The target, a type II secretion system protein from Campylobacterota (possibly one domain of it): MHLELTPEALLTQLGYSVTEQTLNQIKRIIENTEGLEKFLPHIPSFSDALAVEKGYLAMSNSEDYLKIKCDADINADNLAAFTELVSRWADKYKLALKKVDNKNTYYIIGLK

The starting design, a 78-residue minibinder: SELSPEELVRLVESNGKAFTKSILEMVLKAYAAGDKEEFEELARDLIQILEGRPADPGEPPYTYEEVYAAILEWLKRQ

Modelled complex:
Amino acid sequence: MHLELTPEALLTQLGYSVTEQTLNQIKRIIENTEGLEKFLPHIPSFSDALAVEKGYLAMSNSEDYLKIKCDADINADNLAAFTELVSRWADKYKLALKKVDNKNTYYIIGLK
Amino acid sequence: SELSPEELVRLVESNGKAFTKSILEMVLKAYAAGDKEEFEELARDLIQILEGRPADPGEPPYTYEEVYAAILEWLKRQ
């Protein structure tokens, strides 16, 4: 039997405890993010890559999207490295990103 | 006695994923800098990961003491 990507599996890959509340939140994110299931198998590798650059992938509490965030007080060289990493992954996996104004934060709003 | 920020980071690193350590470090940095808005956002992300519940819109933001307590409870479950 193949492991299918479910809301529970996605939460586990993102590092969340599985509860009624996190399940409801991730289900809304999946519904609001067209094509996200195509990226789900890559989430663990992406999260590991982001952690090297002092960033992380999480469920947003402001919008029904996954967010990519790094340190607000990051120096320019490290910010450039973080930005390049995000751009490289978005290009490779066809992620549609929305940059949050005045923050080191992107929403994954869909797949291209 | 209470664990130092450094001890908390090491325990989370030993028991969690790399990004969980990263979020905790960012929380501690924002707290030390007095960046209240950043601390509150990061604390919500961290608590949601550790406990599996988001903050309700009408609830007060988490305090440092609440973050500390949540980490200790999470560590007990590991």

At the site, binder helices 2 and 3 gather Ile23, Met26, Leu42 and Asp45 around target Tyr56. Target Lys67, Lys69 and Lys103 face acidic side chains on helix 3, while target Asp71 and Asp73 pair with binder Lys29. The end of helix 3 and the following loop reach target Tyr16, Thr19 and Gln21. All structures and effects here are computed, and none is confirmed by experiment.

Problem: What does F19Y, which adds a hydroxyl in helix 2, do?

Solution: It is predicted to be harmless, with no gain. Binder Phe19 rests against target Gly15, whereas tyrosine hydrogen-bonds to the backbone of target Leu14 and Gly15, apparently an even trade. The starting design remains the running best.

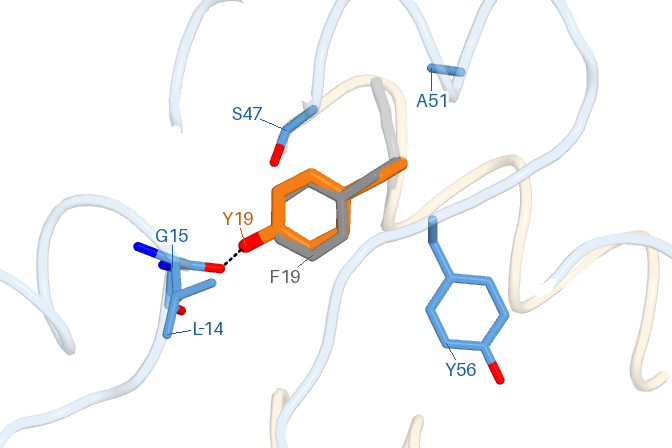
F19Y near target Leu14 and Gly15, with the old side chain gray, the new one orange and target residues blue. These views use one predicted model apiece and draw its polar contacts as dashes; a bond that most other predictions lack is treated as absent in the text.

Problem: How does M26N, in the same helix, fare?

Solution: This variant is expected to be a far weaker binder. Methionine lies against target Tyr56, Cys70 and Asp71; with asparagine, the binder cannot be placed reliably. A short polar group probably cannot replace that long nonpolar surface.

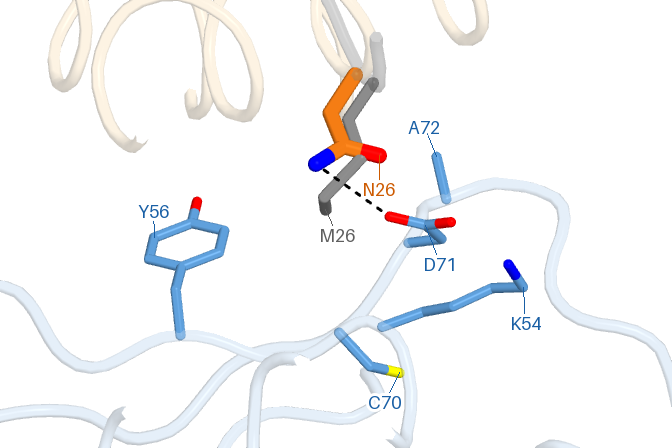
M26N beside target Tyr56, Cys70 and Asp71.

Problem: What happens when E38D shortens an acid in helix 3?

Solution: The swap is computed to be strongly unfavorable. Aspartate still touches target Ala72 but loses the salt bridge to target Lys69, and binder Glu41 loses its bridge to target Lys67. A new backbone hydrogen bond between binder Ile49 and target Ser17 does not compensate. The charge seems to need glutamate's reach.

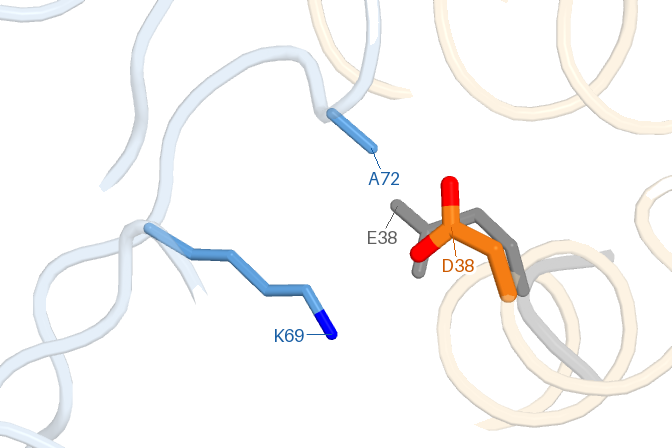
E38D with target Lys69 and Ala72.

Problem: And E41N, one turn along?

Solution: It is expected to reduce affinity. Binder Glu41 pairs with target Lys67, Lys69 and Lys103, while the shorter, neutral asparagine only grazes Lys103. Binder Ile49 gains the backbone bond to target Ser17, but the lost charge pairing likely matters more.

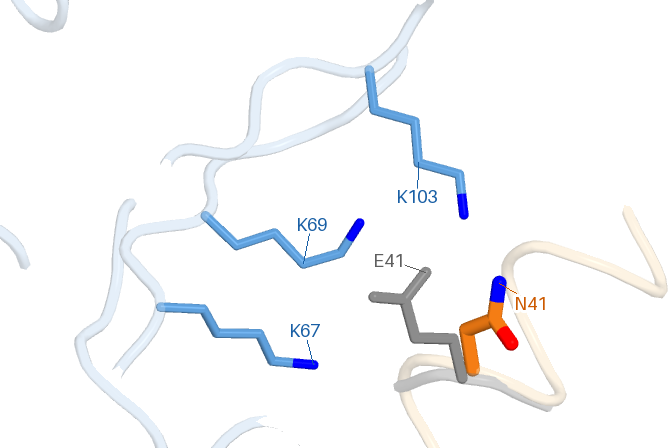
E41N facing target Lys67, Lys69 and Lys103.

Problem: What if E38Q keeps the length and removes the charge?

Solution: This is expected to hurt. The contacts shift as they do with aspartate: target Ala72 stays in touch and the bond to target Ser17 appears, but this position's bridge to target Lys69 goes, as does binder Glu41's to target Lys67. Together, the two variants suggest that both length and charge count.

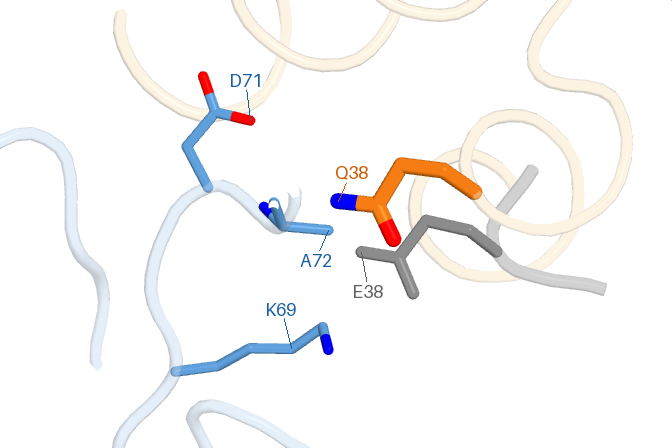
E38Q near target Lys69, Asp71 and Ala72.

Problem: What comes of placing a ring in helix 3 with L42Y?

Solution: The swap is computed to be neutral and is not kept. Leucine touches target Tyr56 and Lys69; tyrosine gives up Tyr56 and hydrogen-bonds to the backbone of target Ala72. Elsewhere, new contacts with target Ser47 and Ser17 may offset salt bridges lost by binder Glu38 and Glu41.

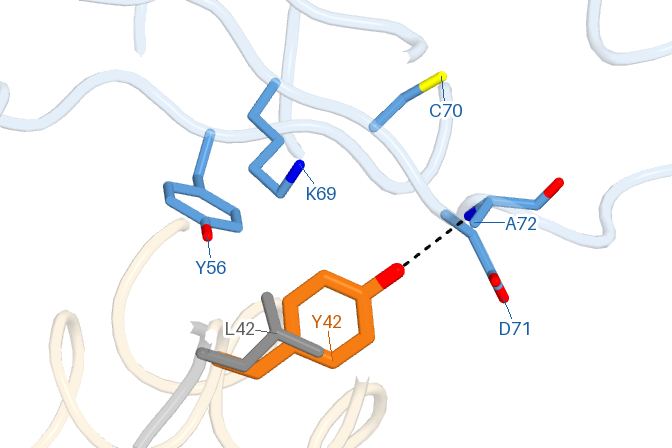
L42Y among target Tyr56, Lys69 and Ala72.

Problem: How does R44Q, also in helix 3, compare?

Solution: It is expected to enhance affinity. Arginine only brushes target Asn61, whereas glutamine settles against it, plausibly because a smaller amide fits this polar neighbor better. The variant becomes the running best.

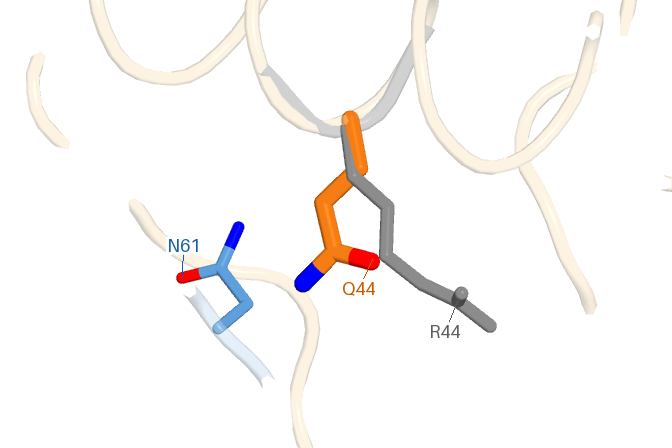
R44Q beside target Asn61.

Problem: With R44Q in place, what does L50R do late in helix 3?

Solution: It is predicted to be very harmful. Leucine hardly meets target Ser17, arginine finds no lasting partner, and binder Lys29 loses its salt bridge to target Asp73. The local contacts do not explain so large an effect; perhaps leucine supports the binder's own fold.

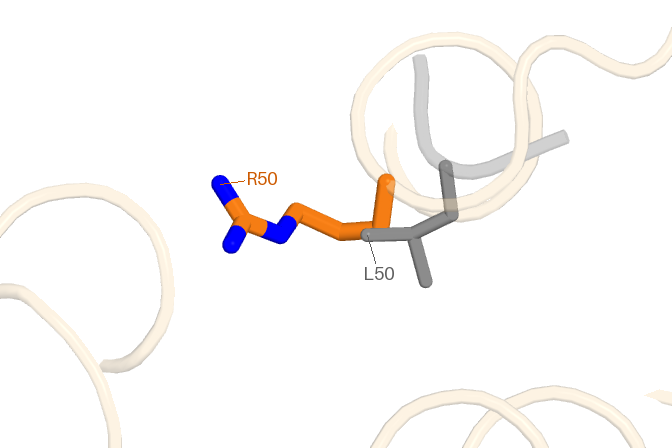
L50R, with no target residue close enough to draw.

Problem: What does E38D do on this new background?

Solution: Again it is expected to hurt badly. The bridge to target Lys69 disappears, and aspartate sits near target Asp71, where like charges presumably repel. A new hydrogen bond from the backbone of binder Leu50 to target Ser17 does not rescue it.

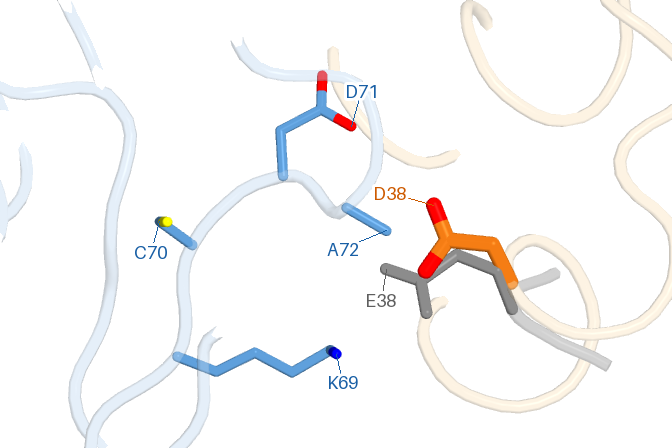
E38D with target Lys69, Asp71 and Ala72.

Problem: What about an acid in helix 2, through M26D?

Solution: The swap is computed to be highly unfavorable. No dependable bound arrangement emerges to replace methionine's contacts with target Tyr56, Cys70 and Asp71. As with asparagine, lost nonpolar packing is the likely cause, and repulsion from Asp71 may add to it.

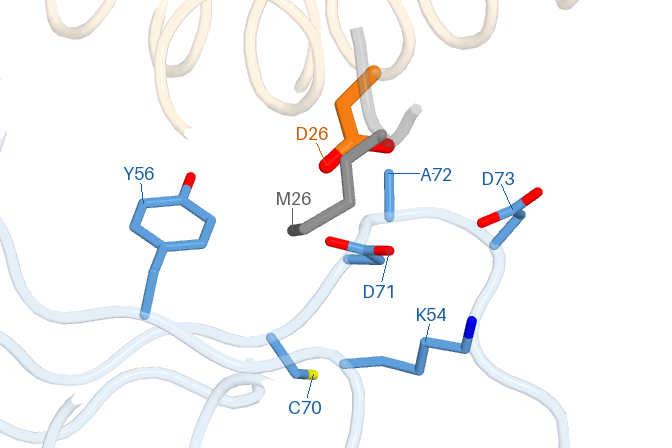
M26D near target Tyr56, Cys70 and Asp71.

Problem: What follows from S22I, one turn earlier?

Solution: This variant is expected to be a stronger binder. Serine scarcely reaches target Ala51, Lys54 and Gly55, while isoleucine nestles against them, probably filling spare room with nonpolar bulk. The running best now carries S22I and R44Q.

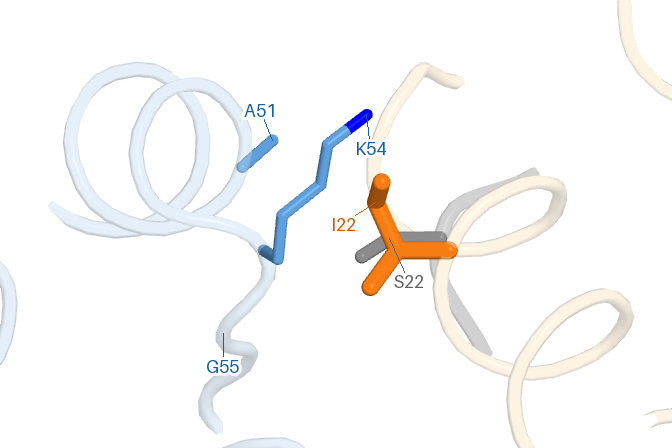
S22I with target Ala51, Lys54 and Gly55.

Problem: How does Y62K, in a binder loop, turn out?

Solution: It is predicted to be harmful. Neither side chain holds a contact with the target, so the effect is presumably indirect. Binder Gln44 loses its packing and hydrogen bond with target Asn61, although binder Gln48 gains contact with target Tyr16.

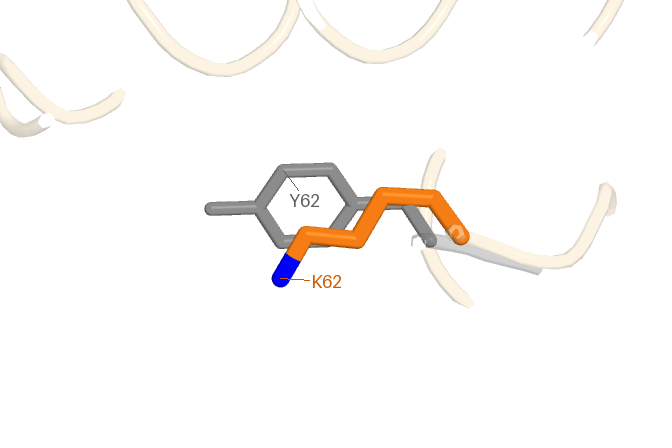
Y62K, with no target residue near enough to show.

Problem: What happens when E38R reverses a charge in helix 3?

Solution: It is expected to reduce affinity sharply. Arginine leaves target Lys69 and Ala72 to form salt bridges with target Asp71 and Asp73. Binder Lys29 loses its packing and backbone hydrogen bond there, so the new bridges may merely compete with an existing partner. Extra contacts from binder Lys17 and Phe19 do not make up the difference.

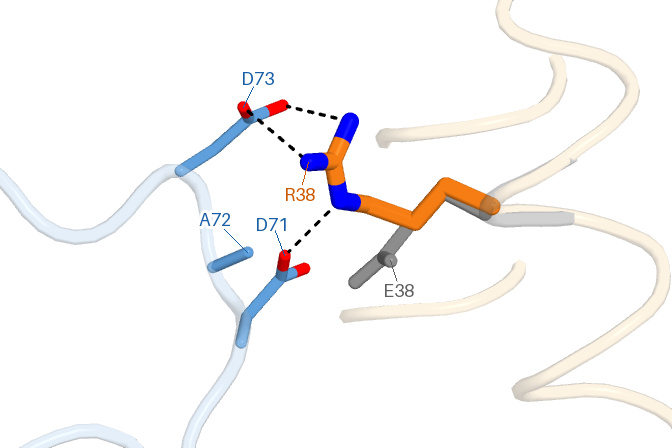
E38R near target Asp71 and Asp73, with the old binder laid onto the new pose.

Problem: And E41P, in the same helix?

Solution: The variant is expected to be a much weaker binder. Proline forms none of glutamate's salt bridges and just skims target Lys69, while binder Glu38 loses target Lys69 and Ala72. Binder Phe19 and Gln48 gain packing, but the missing charge, perhaps with a distorted helix, appears to dominate.

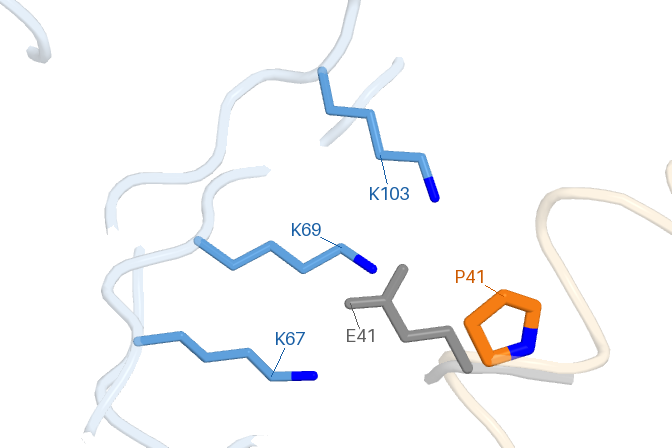
E41P facing target Lys67, Lys69 and Lys103.

Problem: What does I22L, which moves a side-chain branch in helix 2, change?

Solution: The swap is computed to be unfavorable. Leucine keeps target Lys54 and Gly55 but misses Ala51, while binder Gln48 gains contact with target Tyr16. Since the two side chains are isomers, shape seems to matter as well as bulk.

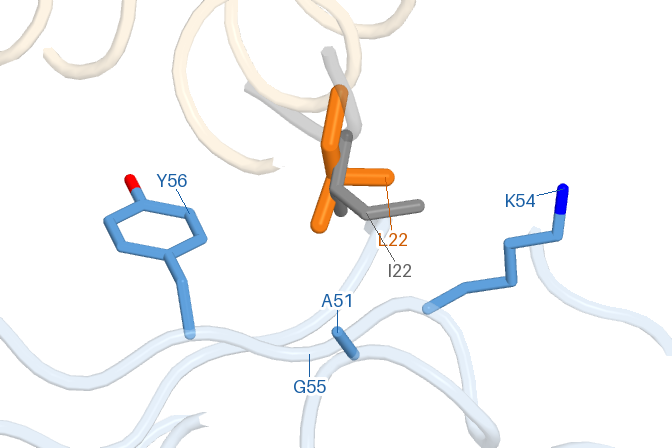
I22L beside target Ala51, Lys54 and Gly55.

Problem: How does I49F, near the end of helix 3, fare?

Solution: It is expected to leave affinity about unchanged, and the running best stands. Phenylalanine keeps target Tyr16 and adds target Gly15 and Ala58, and binder Phe19, Gln48 and Glu51 gain contacts too. Losses between binder Lys29 and target Asp73, and between binder Glu38 and target Ala72, may cancel these gains.

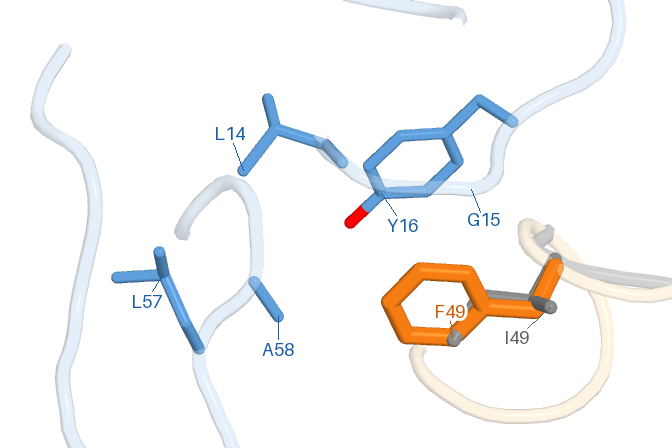
I49F among target Gly15, Tyr16 and Ala58.

Problem: What results from D45A, in the middle of helix 3?

Solution: It is predicted to be severely harmful. Aspartate lies against target Tyr56, hydrogen-bonds to it and forms a salt bridge with target Lys67. Alanine can make neither polar link, and the binder has no trustworthy placement, which suggests that this acid is an anchor.

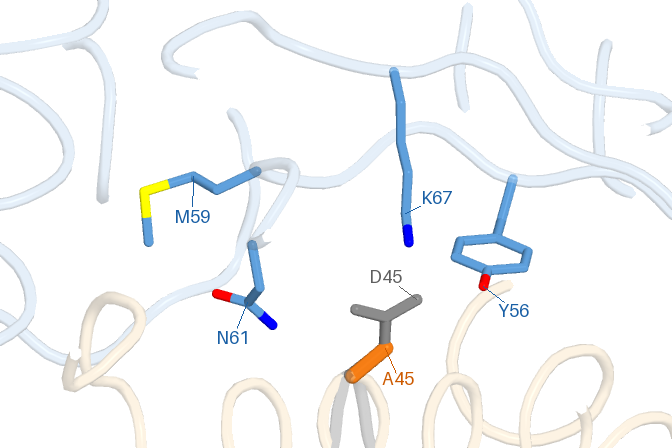
D45A near target Tyr56 and Lys67, with the variant laid onto the earlier design's pose.

The best design overall carries S22I and R44Q and is expected to be a far stronger binder than the start: SELSPEELVRLVESNGKAFTKIILEMVLKAYAAGDKEEFEELAQDLIQILEGRPADPGEPPYTYEEVYAAILEWLKRQ

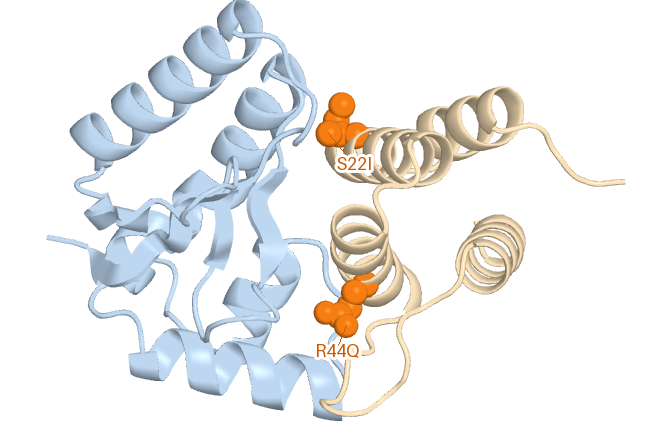
The final complex, with the target pale blue, the binder pale orange and the side chains changed by S22I and R44Q as orange spheres.

The predictions favor a nonpolar center flanked by matched charges. Binder Met26, with Ile23 and Leu42, covers target Tyr56, and isoleucine at binder position 22 suits the patch at target Ala51 better than serine or leucine. On helix 3, they favor Glu38, Glu41 and Asp45 facing the target's lysines, with Gln44 against target Asn61. Binder Lys29 complements target Asp71 and Asp73.

Binder positions 19, 42 and 49 tolerate the aromatic swaps tried, but their new contacts bring no predicted gain. The predictions argue against short polar residues at binder position 26, removing any of the three acids, shortening Glu38, or putting a positive charge in place of Leu50 or Tyr62, even though those two make little or no contact with the target.